# Reading a nanobody interface with a Retrotrans gag domain-containing protein

The starting design is a 122-residue nanobody (VHH) that rests against a largely helical surface of a Retrotrans gag domain-containing protein from Abeliophyllum distichum.

Target sequence: MGARTRSTPKERLISIKQGRTETLRSYMDRFSKRIVEVDKISDDAALMAVLSGLRTRTRFWWSVHEDGPATYQDFLVRAKKHIGAEEATSDQENDRPDRKDSTKGKEKDLKN

Starting nanobody: QVQLQESGGGLVQAGGSLRLSCAASGRTDNPLIMGWFRQAPGKEREFVAAVIFILDMTYNADSVKGRFTISRDNAKNTVSLQMNSLKPEDTAVYYCAANLLGDDFTSLFRYWGQGTQVTVSS

A model of the two together, with the target as the first chain:
């Protein structure tokens, strides 16, 4: 990025990227905090920005690329469902008191 | 058709408090997002606070963080803005803004109220 004169609201949104260990809930919280402050962004721009920041090759990433949401509202519905499912699964895993941080970097299909 | 009606504005001394309410009427069973914007004379409209219903998340602009609290009233499809420690620079017309789940997808905030005046005297 050469000399920046002034970030547009859309440019600020597309700079928000989900971290490698960041949950979808955390990413959505950071993105949503920024987007609600931008009252003049189009749906298409919002959708493009939120999709561009997703961590790739996750189950959620594949879901939105196999059947892309048509609007930002559709994306939010899909994200809410995925967050709910992940947290319900995480709660079941966390019900085992002798486990700590069992959501570590192991492959998903090898859940202990 | 959806209409938003603000209430609770008025004149208050600096340091005081006001509570704004926004009631949605029409077919308003499932809000996607509701929030507050404000516009002072000769200035651009600016974001104040919002609730993203579908994510169960709330946000405040930095300028009002710690002083204003947005909340839902589940009984009436109403959001409220509790404004504490008011300052003269909070003087503005406050607009409720919203969009509904399953409604037109043209923008994040589609419906806007008429506005309610808040005046903070020094």
């Amino acid at each position: 990025m050469g000399a920046r004169t002034r970030s547009t609201p859309k440019e600020r949104l597309i700079s928000i990227k989900q971290g490698r260990t960041e949950t979808l809930r955390s990413y959505m919280d950071r993105f949503s905090k920024r987007i609600v402050e931008v009252d003049k962004i189009s749906d298409d721009a919002a959708l493009m920005a939120v999709l561009s920041g997703l961590r790739t090759r996750t189950r959620f990433w594949w879901s939105v690329h196999e059947d892309g949401p048509a609007t930002y509202q559709d994306f939010l519905v899909r994200a809410k469902k995925h967050i709910g499912a992940e947290e319900a699964t995480s709660d079941q895993e966390n019900d085992r008191p002798d486990r700590k941080d069992s959501t570590k970097g192991k492959e998903k299909d090898l859940k202990n | 058709q959806v209409q938003l009606q603000e209430s609770g504005g008025g004149l208050v001394q600096a340091g005081g408090s006001l509570r704004l309410s926004c009631a949605a009427s029409g077919r308003t069973d499932n809000p996607l997002i509701m929030g507050w914007f404000r516009q002072a004379p000769g200035k651009e409209r600016e974001f104040v606070a919002a609730v993203i219903f579908i994510l169960d998340m709330t946000y405040n602009a930095d300028s009002v963080k710690g002083r204003f609290t947005i909340s839902r009233d589940n009984a009436k499809n109403t959001v409220s803005l509790q404004m504490n420690s008011l300052k003269p620079e909070d003087t503005a017309v406050y607009y409720c803004a919203a969009n509904l789940l399953g409604d037109d997808f043209t923008s994040l905030f589609r419906y806007w109220g008429q506005g309610t005046q808040v005046t903070v005297s020094s």

Numbering runs sequentially along each chain rather than following an antibody scheme. All structures and binding changes here are computed, and none is confirmed by measurement.

The binder's F47 (framework), A50, I52 and Y59 (CDR2) gather around target V36. Also in CDR2, I54 and L55 lie against target L76 and K80. Binder D62 forms a salt bridge with target K33, while CDR1 and CDR3 both reach target Q73.

Each variant mutates the binder and is compared with the parent sequence, the best design up to that point.

## 1. Y59→T + G102→T

Q: Y59 hydrogen-bonds to target D29 and packs against D29, S32, K33 and V36. The backbone of G102, in CDR3, hydrogen-bonds to target Q73. With both changed to threonine, is the binder predicted to become less sticky?

A: Yes, less sticky, and no reliable bound structure emerges. Losing the aromatic ring or stiffening the glycine position could each be responsible.

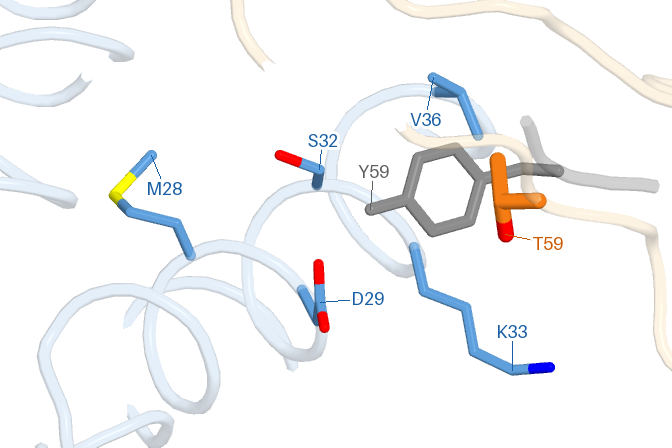
Y59→T beside target D29, S32, K33 and V36, with the old side chain gray, the new one orange and target residues blue. In every panel, a dashed line is a polar contact in that particular model; a bond that most other predictions lack is treated as absent in the text.

## 2. L100→E + G102→V

Q: In CDR3, L100 grazes target Q73 and G102 bonds to it through the backbone. Does L100→E + G102→V leave predicted affinity intact?

A: No, predicted affinity drops sharply, and the binder's placement is uncertain. The new charge or the branched valine may disturb the loop.

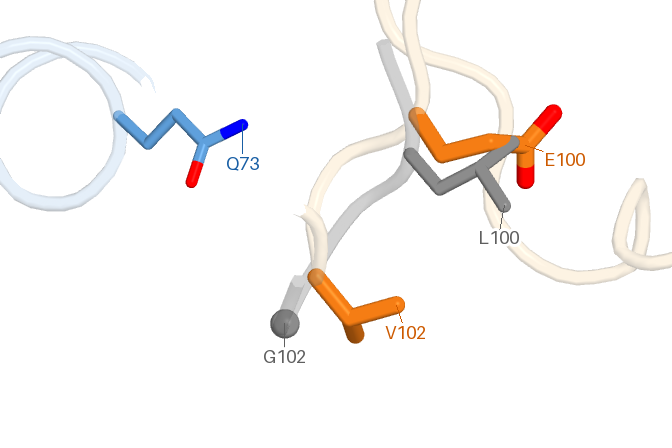
L100→E + G102→V near target Q73.

## 3. G102→S

Q: Here only G102, with its backbone bond to target Q73, changes. Is the serine variant expected to be a poorer binder than the parent sequence?

A: Yes, a far poorer one in the model, with no convincing docking. Even a small side chain is costly, suggesting that the loop needs glycine's compactness or backbone freedom. That could also account for the threonine and valine results.

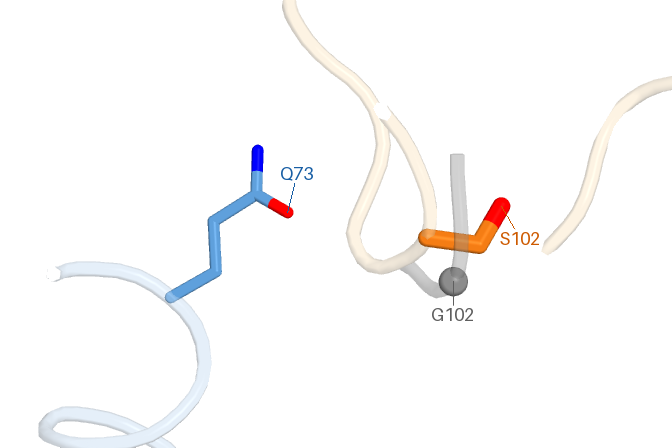
G102→S near target Q73.

## 4. I33→V

Q: Binder I33, in CDR1, only brushes target V36. With valine there, does the modelled binder become less sticky?

A: No, it is predicted to become much stickier. V33 has no lasting target contact, but binder F105 now packs against target I41. Removing a methyl group may let the loops settle differently, though the contacts hardly explain so large a gain. I33→V is carried forward.

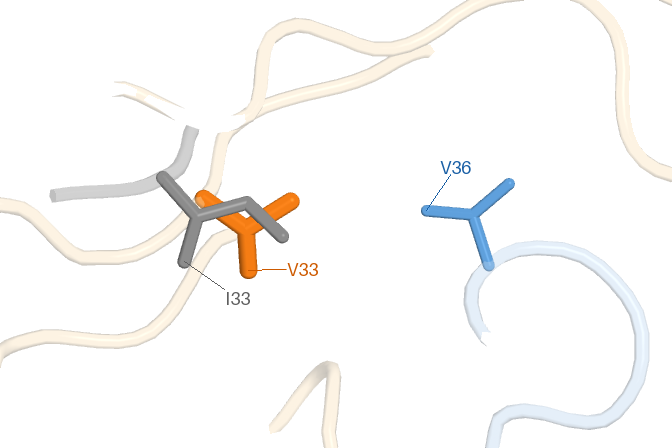
I33→V near target V36.

## 5. D104→L + F109→S

Q: In CDR3, D104 sits near the similarly charged target D43, and F109 packs against target V36 and D39. Does this pair of mutations preserve computed affinity?

A: No, computed affinity falls steeply, and the complex cannot be modelled with confidence. Losing the ring over V36 plausibly outweighs any relief of charge repulsion, although leucine at 104 may also fit badly.

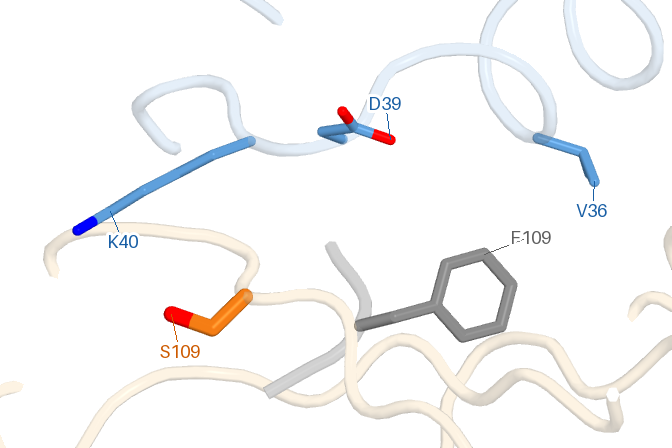
F109→S beside target V36, D39 and K40.

## 6. P31→L

Q: P31, in CDR1, makes no consistent contact with the target. Is the leucine variant predicted to be a poorer binder?

A: Yes, the prediction is much poorer. L31 makes no consistent contact either, so the contacts offer no explanation. Proline may help shape CDR1 in this parent sequence.

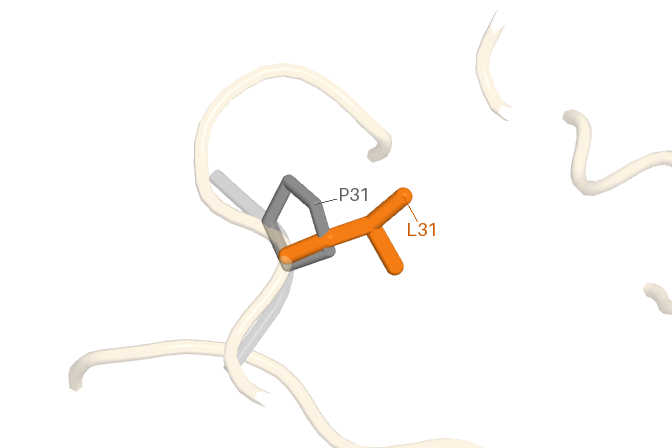
P31→L, with no target residue close enough to be drawn.

## 7. L108→Q + F109→Y

Q: In CDR3, L108 packs against target I35, V36 and D39 and pairs backbones with D39. F109 covers V36 and D39. Do glutamine and tyrosine make the modelled binder less sticky?

A: No, it is predicted to be about equally sticky. Q108 keeps the backbone pairing and lies against target V38 and D39. Y109 keeps its packing and adds a hydrogen bond to the V36 backbone, perhaps offsetting the lost leucine contacts. The parent sequence stays.

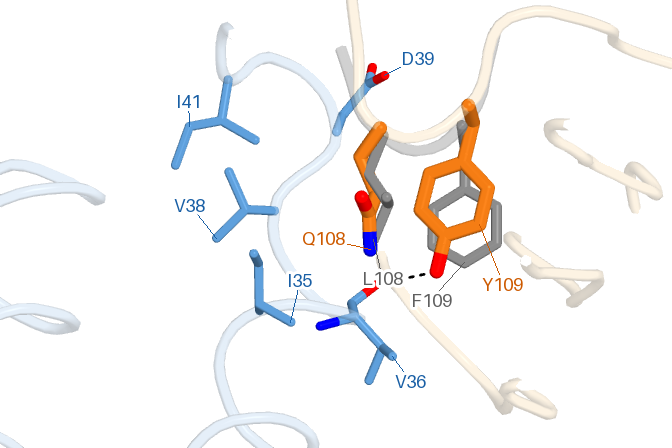
L108→Q + F109→Y beside target I35, V36, V38, D39 and I41.

## 8. F53→Y + D104→G

Q: F53, in CDR2, has no stable target contact, while D104 lies close to the negative charge of target D43. Does predicted affinity stay intact with tyrosine and glycine in their places?

A: Predicted affinity actually increases. Y53 still makes no stable contact, and G104 only skims D43. The backbones of binder N30 and P31 gain hydrogen bonds to target Q73, which binder L101 no longer packs against, and F105 reaches target A46. Relief of repulsion is a plausible cause, but neither mutation is tested alone. Both are carried forward.

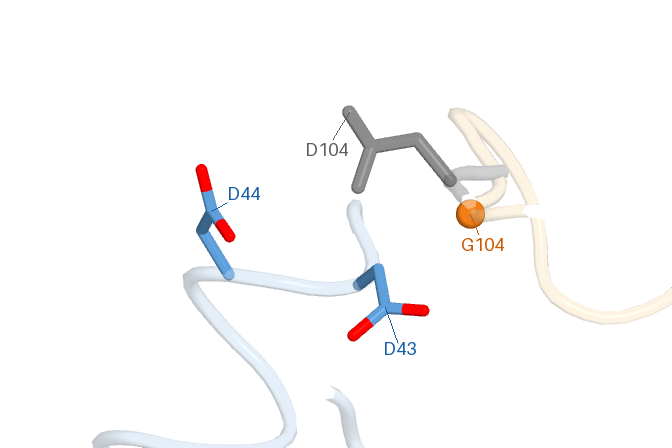
D104→G near target D43 and D44.

## 9. P31→L

Q: The P31 backbone now hydrogen-bonds to target Q73. On this parent sequence, is the leucine variant expected to bind more poorly?

A: No, it is predicted to be roughly equivalent and is not kept. Binder positions 30 and 31 lose their bonds to Q73, while L101 and G102 take up contact with it. CDR3 may be compensating for CDR1. Set beside variant 6, this shows that a mutation's effect can depend on its background.

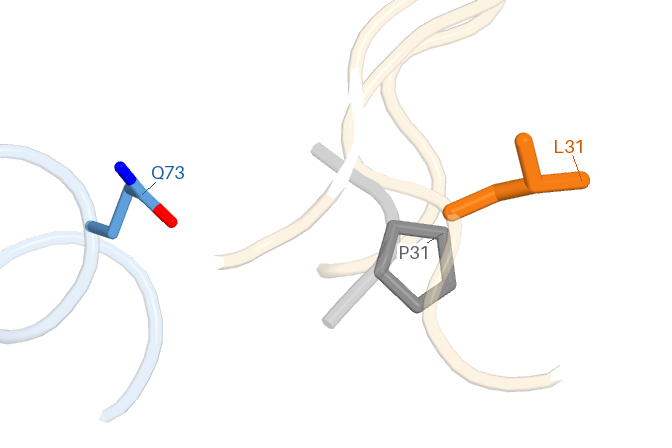
P31→L near target Q73.

## 10. F109→L

Q: F109 packs against target V36 and D39, and its backbone hydrogen-bonds to D39. With leucine there, is the binder predicted to lose stickiness?

A: Yes, the predicted loss is large, and no dependable binding mode remains. Hydrophobicity alone seems insufficient. The tolerance for tyrosine in variant 7 and the drop with serine in variant 5 also point to a need for an aromatic ring.

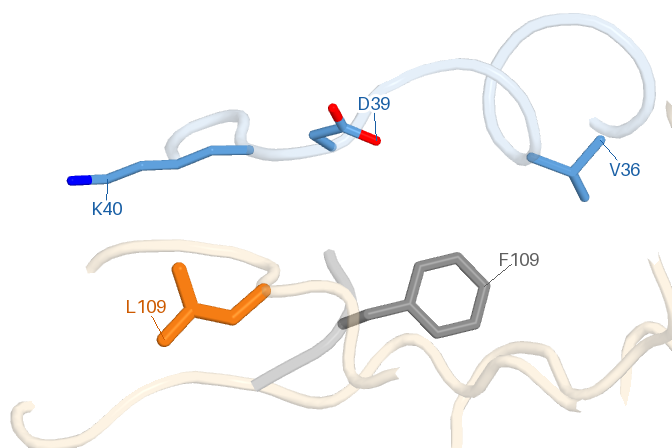
F109→L beside target V36, D39 and K40.

## 11. L32→V + L108→I

Q: Binder L32, in CDR1, packs against target Q73. L108 lies on target I35, V36 and D39, with backbone bonds to D39. Do these mutations leave modelled affinity intact?

A: Yes, modelled affinity is about unchanged. V32 hardly reaches Q73, and binder N30 and P31 lose their bonds to it. I108 keeps the D39 bonds and trades V36 for target I41, while the backbones of binder G104 and S107 bond to target D43 and I41, respectively. Gains in CDR3 appear to balance losses in CDR1, and the parent sequence stays.

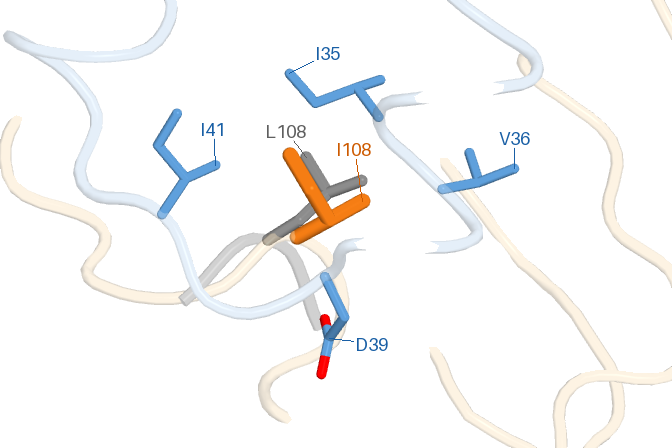
L108→I beside target I35, V36, D39 and I41.

## 12. I54→Y + L108→Q

Q: I54 packs against target Q73, L76, V77 and K80, with a backbone bond to K80. L108 holds target I35, V36 and D39. Is this variant a poorer binder by prediction?

A: Yes, it is predicted to be far poorer, with no trustworthy placement. Glutamine at 108 is tolerated in variant 7, albeit in another context, so suspicion falls on tyrosine crowding the target helix.

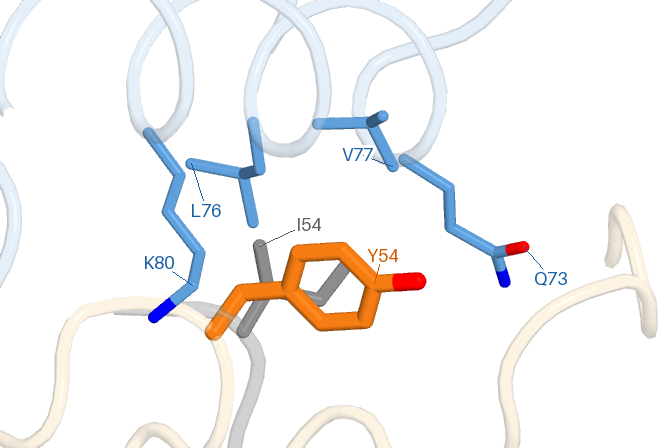
I54→Y beside target Q73, L76, V77 and K80.

## 13. L108→V + F109→Y

Q: L108 and F109 both pack against target V36 and D39 and bond to D39 through their backbones, and L108 also touches I35. Do valine and tyrosine make the computed complex less sticky?

A: Yes, much less sticky in the model. V108 only grazes target I35, V38, D39 and I41. Y109 packs on V36 and bonds to its backbone, but both positions lose their D39 bonds. Binder R45 gains a salt bridge to D39, while CDR1 loses its bonds to target Q73. Since tyrosine is tolerated in variant 7, valine is the likelier problem, perhaps being too short to seat the loop.

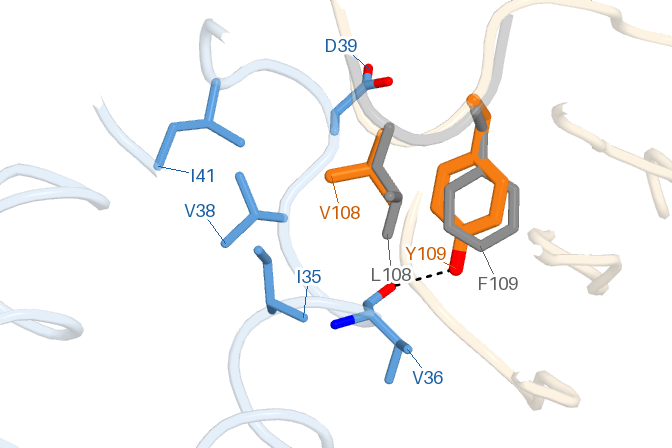
L108→V + F109→Y beside target I35, V36, D39 and I41, with the old binder laid onto the new pose.

## 14. Y59→W + T106→F

Q: Y59 hydrogen-bonds to target D29 and packs against D29, S32 and K33. T106, in CDR3, lightly touches target I41 and S42. Does predicted affinity survive these mutations?

A: No, predicted affinity drops greatly, and the bound arrangement is uncertain. Either larger side chain could be crowding the interface.

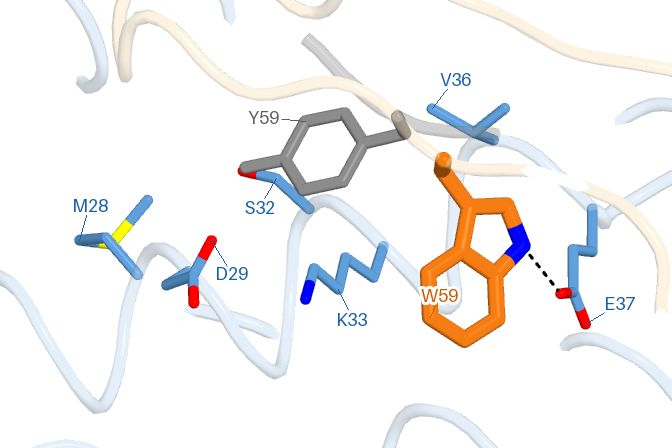
Y59→W beside target D29, S32, K33 and V36.

## 15. Y59→T

Q: This time only Y59 changes, at its site against target D29, S32 and K33. Is the threonine variant expected to be a poorer binder?

A: No, it is a roughly equivalent binder in the model and is not kept. T59 merely brushes target K33 and V36, and binder M57 gains packing on target S32, while binder A50, L55 and L108 each lose some contact. Tyrosine seems dispensable here, which suggests G102→T drives the loss in variant 1, though the parent sequences differ.

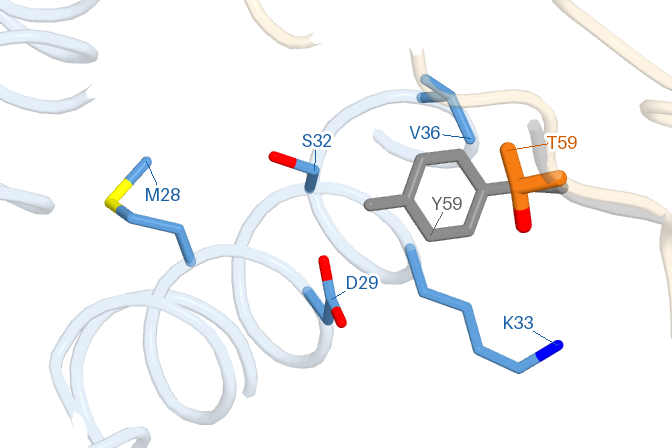
Y59→T beside target D29, S32, K33 and V36.

## 16. M57→L + F109→Y

Q: M57, in CDR2, packs against target R25 and D29, and F109 against target V36 and D39. With leucine and tyrosine, is the binder predicted to be less sticky?

A: No, predicted stickiness is about equal. L57 scarcely touches D29, and Y109 again bonds to the V36 backbone. Binder L108 gives up packing on V36 and D39 but pairs backbones with target I41. The methionine contacts appear to matter little. The parent sequence stays.

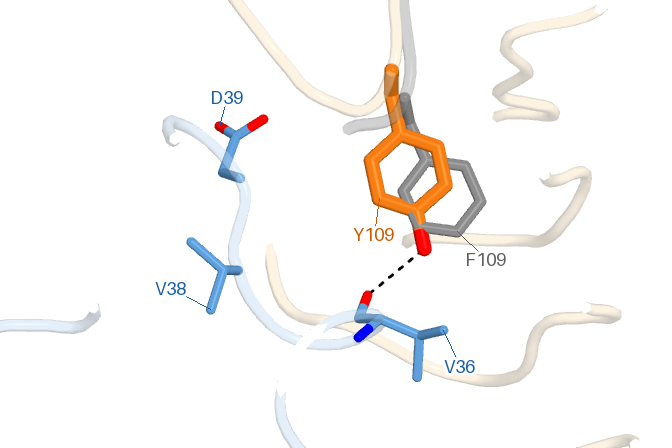
F109→Y beside target V36, V38 and D39.

## 17. I54→A + M57→S

Q: I54 lies against target Q73, L76, V77 and K80, and M57 against target R25 and D29. Do alanine and serine leave computed affinity intact?

A: Computed affinity actually rises. A54 still packs on L76 and V77, while S57 has no lasting target contact. Binder A54 and L55 let go of K80, and binder N30 bonds to Q73 through its side chain instead of its backbone. Less bulk may let CDR2 sit more comfortably, consistent with the loss seen with tyrosine at 54, but the credit cannot be divided. Both mutations are kept.

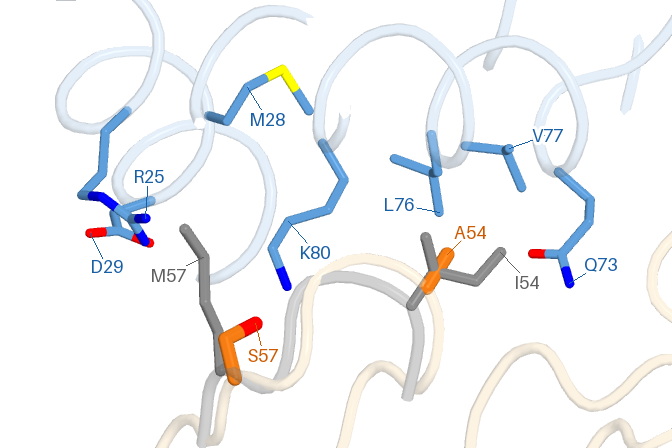
I54→A + M57→S near target R25, D29, L76, V77 and K80.

## What this target wants

Variant 17 is the best design, carrying I33→V + F53→Y + I54→A + M57→S + D104→G. It is predicted to bind far better than the start, and its interface is modelled with confidence.

Final nanobody: QVQLQESGGGLVQAGGSLRLSCAASGRTDNPLVMGWFRQAPGKEREFVAAVIYALDSTYNADSVKGRFTISRDNAKNTVSLQMNSLKPEDTAVYYCAANLLGDGFTSLFRYWGQGTQVTVSS

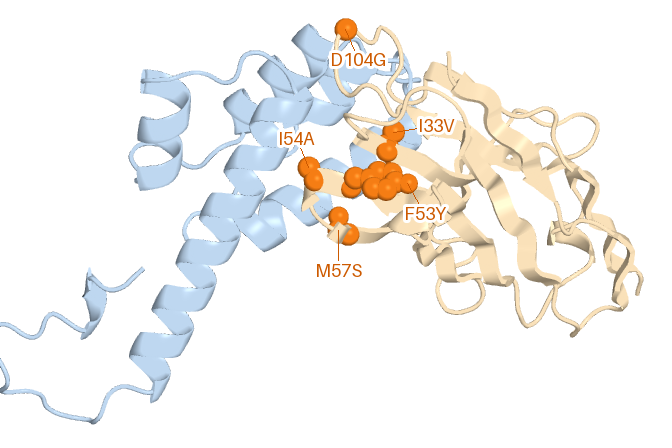
The final complex, with the target pale blue, the binder pale orange and side chains that differ from the start as orange spheres.

The predictions favor a hydrophobic cover over target V36, supplied by binder F47, A50, I52, L108 and F109. Position 109 appears to need an aromatic ring, either phenylalanine or tyrosine. Position 108 suits leucine and, in paired mutations, accepts isoleucine or glutamine, each keeping backbone pairing with target D39. Binder F105 extends the interface across target I41, S42, D43 and Y72.

Around that core, binder N30, P31 and L32 hold target Q73, A54 and L55 meet target L76, and D62 pairs with target K33. Y59 bonds to target D29, though threonine can stand in for it.

The predictions also favor small side chains: valine at binder position 33, glycine at 102 and, as parts of paired changes, alanine at 54, serine at 57 and glycine at 104, next to the acidic target D43. They argue against adding a side chain at 102 or removing the ring at 109. More tentatively, they disfavor valine at 108, tyrosine at 54, and enlarging 59 and 106 together.